Side-chain swaps in an antibody Fv modelled against a STAS/SEC14 domain-containing protein

Target, a Terrabacteria group protein or one domain of it: MTTVQFKTDNSVELELLQKINQALPEELQQQYNDLSAKMRSQTITPEEHQDLLTLIDIVEQADGDRLQHLIQLSQLRNISLAELMKQLQIHPQLVYV

Starting Fv: VH: QVQLVQSGAEVKKPGASVKVSCKASGYTLTPSAISWVRQAPGQGLEWMGVIEPDGDTKYAQKLQGRVTMTTDTSTSTAYMELRSLRSDDTAVYYCARLVPQVLNVWGQGTTVTVSS VL: DIQMTQSPSSLSASVGDRVTITCRASEDINFWLSWYQQKPGKAPKLLIYAADRLETGVPSRFSGSGSGTDFTLTISSLQPEDFATYYCQQAGKPITFGQGTKLEIK

Modelled complex:
Amino acid sequence: MTTVQFKTDNSVELELLQKINQALPEELQQQYNDLSAKMRSQTITPEEHQDLLTLIDIVEQADGDRLQHLIQLSQLRNISLAELMKQLQIHPQLVYV
Amino acid sequence: QVQLVQSGAEVKKPGASVKVSCKASGYTLTPSAISWVRQAPGQGLEWMGVIEPDGDTKYAQKLQGRVTMTTDTSTSTAYMELRSLRSDDTAVYYCARLVPQVLNVWGQGTTVTVSS
Amino acid sequence: DIQMTQSPSSLSASVGDRVTITCRASEDINFWLSWYQQKPGKAPKLLIYAADRLETGVPSRFSGSGSGTDFTLTISSLQPEDFATYYCQQAGKPITFGQGTKLEIK
């Protein structure tokens, strides 16, 4: 009697979930929050302003990468992106400065 | 890198309205404000207004009452509608990403021609 | 509204020249001044922000200086691709631009 094993896409799905759940490093998030507060209070220096613009670009790139992984996972699960985001309880991040 | 891609050229008659779209390209969600700037033929840049990510707007006083700016965050698209068009509204209309104090990414521009 | 006045309105210069364009604000804007380059038929391109910070990818021959009300854009050695119109911008509410400086290459 031959045992048949079925391989699943669990490793691909797990890799996508890890990438989707990857947060910015705590240090970058704290730096972003601190610089944003300085911008709002008008105490930011030109050097700090340049750092804030760089962090904004990092956040936007990470949001784009995350969306790409969400699209890939929705295709793997054969559901819409909106349904996937509902299942994962994900909302787009908004960055106000 | 974020790109802003605008809708195509429009030809309108006086009194009509125009709605220009501005889509952030790729998979990037846009966390920053979008400003709209126009340029009449042979003229300088004129700021029209800004829409913040939360939907709050500020318009140039000259355009107050004739302009509406909106966003659709699910498609990363900003819109500018200008109503009651006049011949002096003939211009190239740009969207630009407003990061703190800086317009660092610009759309390619949309030509709007208003003629009878 | 804060008025931005550029000088000169136009100029002609030769390749290799040092070019200086000035911008005056009607009130103190600290360092919140940007410079843009616009070539015919193209969208403006950011060159300098926060008075003297060079945007990524902008050649080092471009530099900015000033604070308060008086600001300067300098091109240290003019190149053929630098013919364009240059605008300064202050970042208040409302945002306002200078009237532009058209730079023509002889």

The site comprised a helical surface, mixing nonpolar residues (M39, L53, I56, L67) with acidic ones (E47, E60, D63), and nearby loops including the C-terminal tail. Binder residues are prefixed VH or VL and numbered sequentially along each chain, without an antibody numbering scheme; unprefixed residues are the target's. All structures, and all gains, losses and ties, were calculated rather than measured.

The first variant, VH S32A, removed a CDR-H1 hydroxyl from a residue that grazed I56, E60 and V95. Predicted binding was unchanged, and the starting design remained the running best. The variant could not be placed reliably, but the tie suggested that the hydroxyl contributed little.

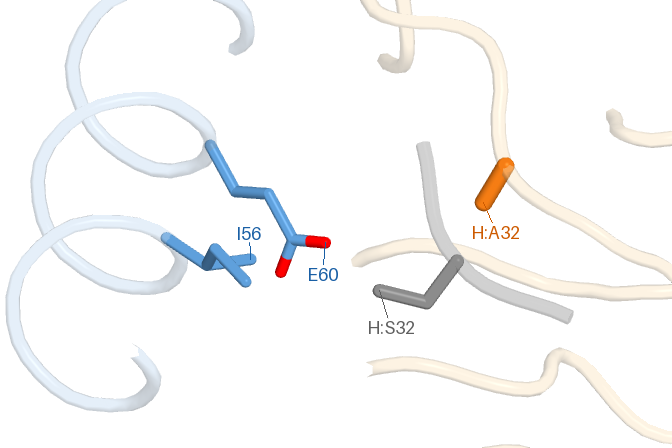
VH S32A near I56 and E60, with the old side chain gray, the new one orange and target residues blue. Each close-up shows one of several predicted models, with close polar atoms joined by dashes; a bond that most other predictions lack is treated as absent in the text.

VH R97Q replaced a CDR-H3 arginine that formed salt bridges with D57 and E60. It ranked worse and was dropped. Its pose was uncertain, but neutral glutamine probably could not make up for the lost charge pairing.

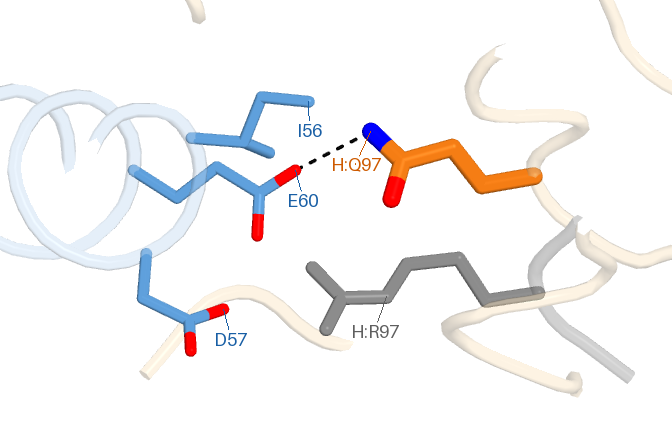
VH R97Q with target D57, E60 and I56.

VH D54N neutralized a CDR-H2 residue that had no stable target contact. The calculation showed no preference, and aspartate stayed. Asparagine also made no lasting contact, and losses elsewhere, including the VL R53 salt bridge to E47, carried no evident cost.

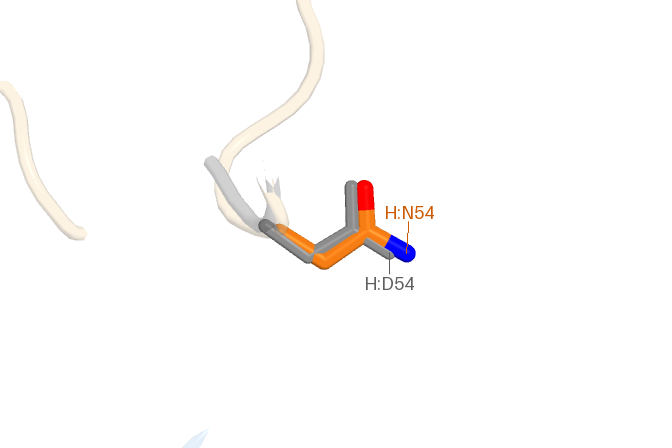
VH D54N, with the old binder laid onto the new pose and no target residue close enough to draw.

VH P100R was combined with VL R53L. The proline had packed against M39, L52 and I56, with a backbone hydrogen bond to H49, while the arginine had paired with E47. This variant was disfavored by the calculation and discarded. No dependable pose emerged; crowding at VH 100 or loss of the polar VL side chain could have been responsible.

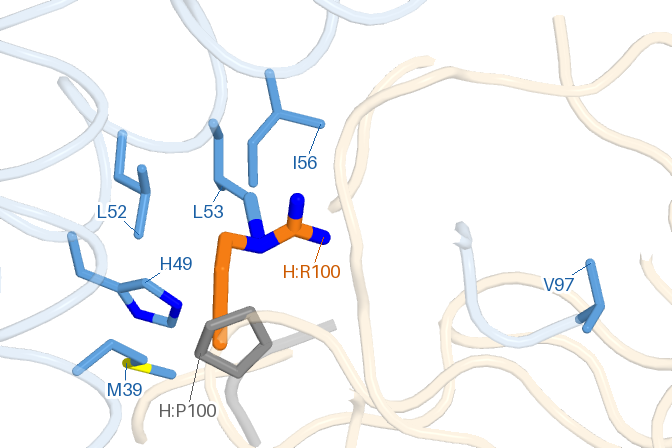
VH P100R amid target M39, H49, L52, L53, I56 and V97.

VH R97L put a nonpolar side chain in place of the arginine bridging D57 and E60. The swap was expected to reduce affinity and was not kept. Although the pose was unresolved, the result matched that for glutamine, suggesting that this acidic patch needed a positive partner.

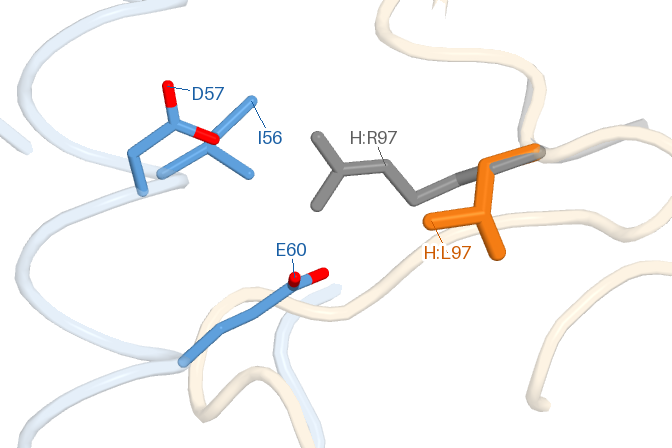
VH R97L laid onto the earlier design's pose, beside I56, D57 and E60.

VH P53N altered a CDR-H2 proline that only brushed V95. It ranked better and became the running best. Asparagine lightly touched P92, L94, V95 and Y96, while VL R53 lost its contact with E47. A more flexible, polar residue may have suited the target's tail, though such faint contacts explained little.

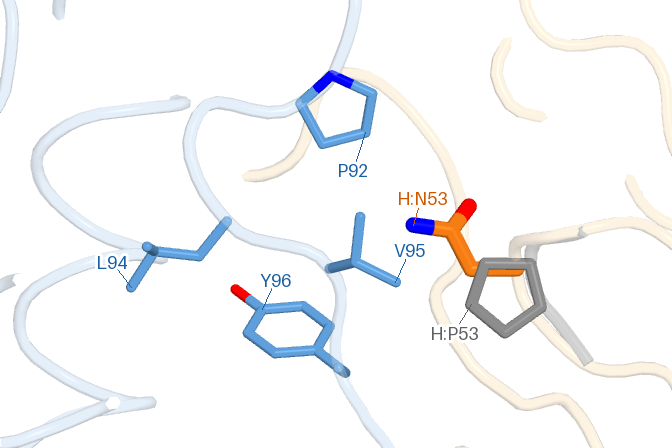
VH P53N near P92, L94, V95 and Y96, with the old binder laid onto the new pose.

The next variant joined VH L29F, at a leucine resting on R66, L67 and L70, with VL Y49D, at a framework tyrosine lying against H49, Q50 and L53. Predicted binding was sharply reduced, so neither was retained. Without a trustworthy pose, excess bulk at VH 29 could not be distinguished from the cost of exchanging a packed ring for a charge.

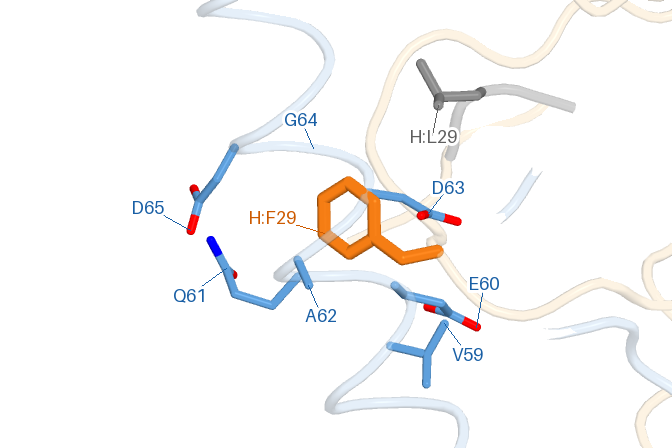
VH L29F laid onto the earlier design's pose, beside target residues V59 through D65.

VH P100A trimmed the proline that contacted M39, L52, I56 and V97 and hydrogen-bonded to H49 through its backbone. The calculation favored it, making it the running best. Alanine gave up the packing but kept the hydrogen bond. Elsewhere, VH N53 gained a hydrogen bond to the Y96 backbone, VH V99 traded L53 for Y96, and VL Y49 bonded to Q50. Removing the ring, which frees a backbone NH, may have let the loop settle against the tail.

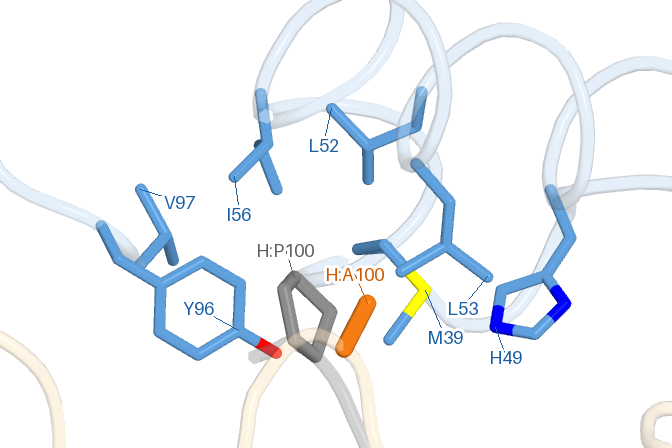
VH P100A with target M39, H49, L52, L53, I56, Y96 and V97.

VH Y27M and VH V99I were made together, at residues packing on L67 and on I56 and Y96, respectively. Predicted binding improved, and both were carried forward. Each new side chain kept the same partners, while VL Y49 lost its hydrogen bond to Q50. Isoleucine may have filled its nonpolar space better, but neither swap could be credited alone.

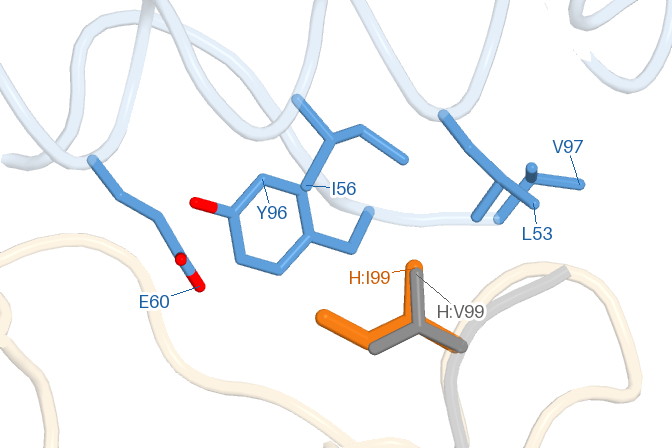
VH V99I among target L53, I56, E60, Y96 and V97.

VL R53Q changed the CDR-L2 arginine, which now lay against E47 and Q50 and hydrogen-bonded to Q50. The variant ranked far worse and was set aside. It could not be positioned with confidence. Arginine's reach or its charge near E47 may have mattered, even without a steady salt bridge.

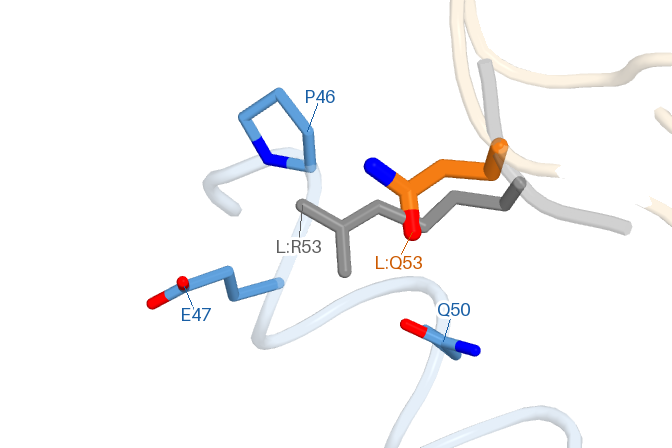
VL R53Q beside target P46, E47 and Q50.

VH L29I was paired with VH R97F. The leucine had packed on D63, R66 and L67, with a backbone hydrogen bond to D63, and the arginine had bridged to E60. A large predicted loss of affinity followed, leaving the running best in place. Isoleucine touched D63, R66 and I90, while phenylalanine found no stable partner. The missing salt bridge fitted the earlier VH 97 results, although isoleucine may have shared the cost.

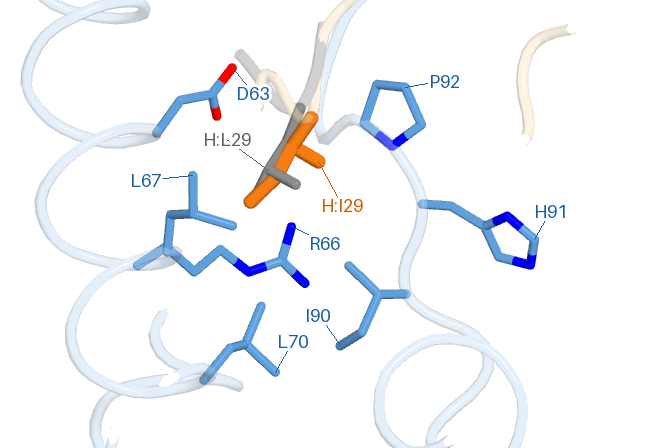
VH L29I with target D63, R66, L67, L70, I90, H91 and P92.

VH Q101I replaced a CDR-H3 glutamine that packed on M39. It was strongly disfavored by the calculation and not adopted. Isoleucine still reached M39, but VH M27 lost L67 and VL R53 lost E47. Branching close to the backbone may have shifted the loop and, with it, the wider interface.

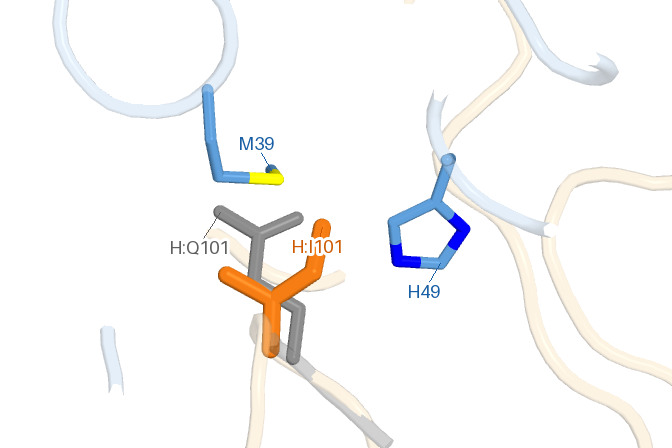
VH Q101I beside target M39 and H49.

VH M27Y restored tyrosine at the position touching L67, and VH V102L lengthened a valine that skimmed H49 and L53. The pair was expected to enhance affinity and became the running best. Tyrosine reached M85 as well as L67, and leucine packed on L53. VH T30 gained V59 and V95, and VH P31 gained V95, while VL R53 lost its packing on E47 and Q50. Fuller nonpolar contact by VH was a plausible cause, though the swaps were not separated.

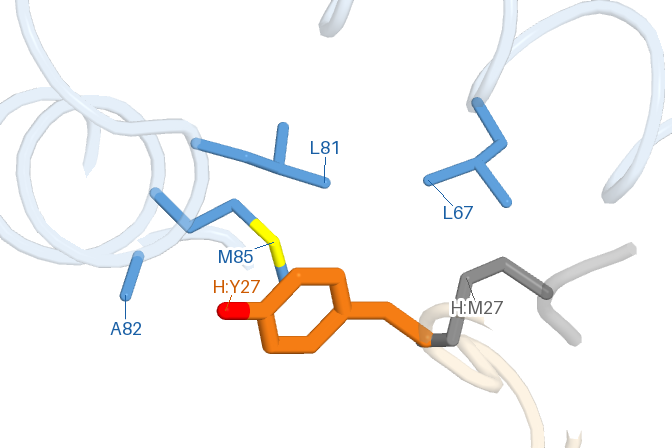
VH M27Y near target L67, L81, A82 and M85.

VH N53S shortened the asparagine that packed on V95 and hydrogen-bonded to the Y96 backbone. It ranked about the same, so asparagine stayed. Serine merely grazed V95, suggesting that the hydrogen bond was dispensable and that the earlier gain owed more to removing proline.

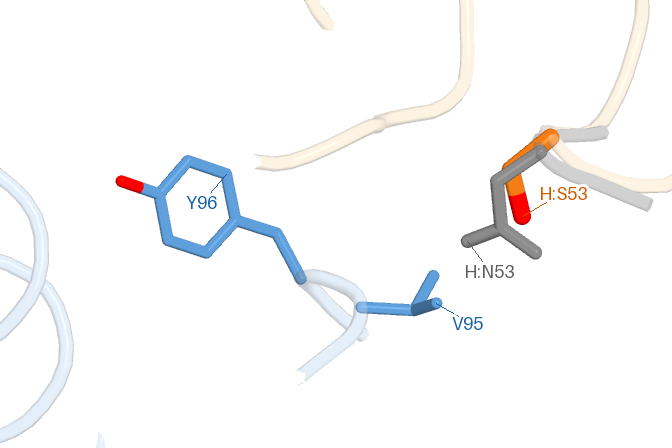
VH N53S beside target V95 and Y96.

VH Q101I was tried again, now beside VH L102, with the glutamine still resting on M39. Predicted binding was reduced, and glutamine was retained. Isoleucine left M39 and only brushed H49. VH L102 gained H49, but VH T30 and VH P31 lost packing on V59 and the tail, again suggesting a displaced interface.

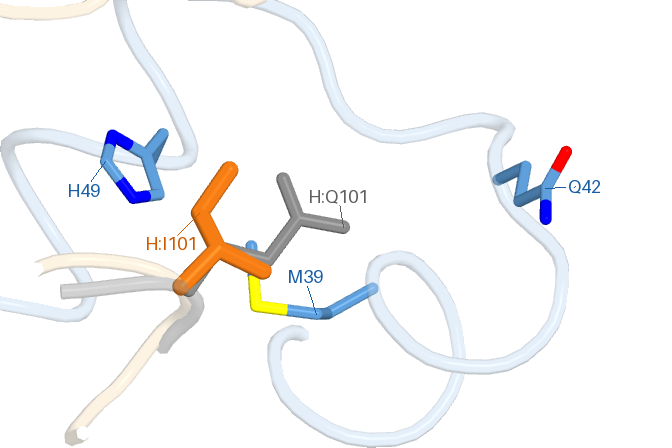
VH Q101I with target M39, Q42 and H49.

The overall best design carried VH P53N, V99I, P100A and V102L. It ranked far better than the start, with a moderately confident predicted interface.

Final Fv: VH: QVQLVQSGAEVKKPGASVKVSCKASGYTLTPSAISWVRQAPGQGLEWMGVIENDGDTKYAQKLQGRVTMTTDTSTSTAYMELRSLRSDDTAVYYCARLIAQLLNVWGQGTTVTVSS VL: DIQMTQSPSSLSASVGDRVTITCRASEDINFWLSWYQQKPGKAPKLLIYAADRLETGVPSRFSGSGSGTDFTLTISSLQPEDFATYYCQQAGKPITFGQGTKLEIK

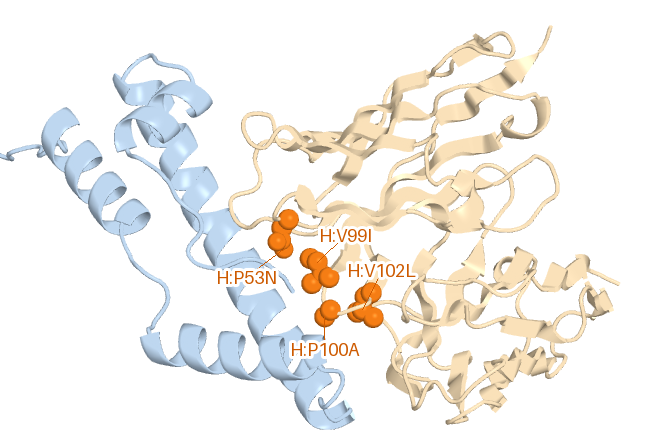
The final complex, with the target pale blue, the binder pale orange and side chains differing from the start as orange spheres.

For this target, the predictions favored arginine at VH 97 opposite E60, glutamine at VH 101 against M39, and a small residue at VH 100, whose backbone bonded to H49 and V97. Asparagine or serine suited VH 53 beside the tail. The best design also placed aliphatic VH I99 and VH L102 on I56 and L53, and VH Y27 and VH L29 around L67, although their individual contributions were not isolated. VH T30 and VH P31 lay along the tail, while aromatic VL F31, VL W32 and VL Y49 covered the surface around P46 and H49. The calculations argued against uncharged residues at VH 97, isoleucine at VH 101, proline at VH 53 or VH 100, and replacing VL R53, despite its lack of steady contacts in the final model.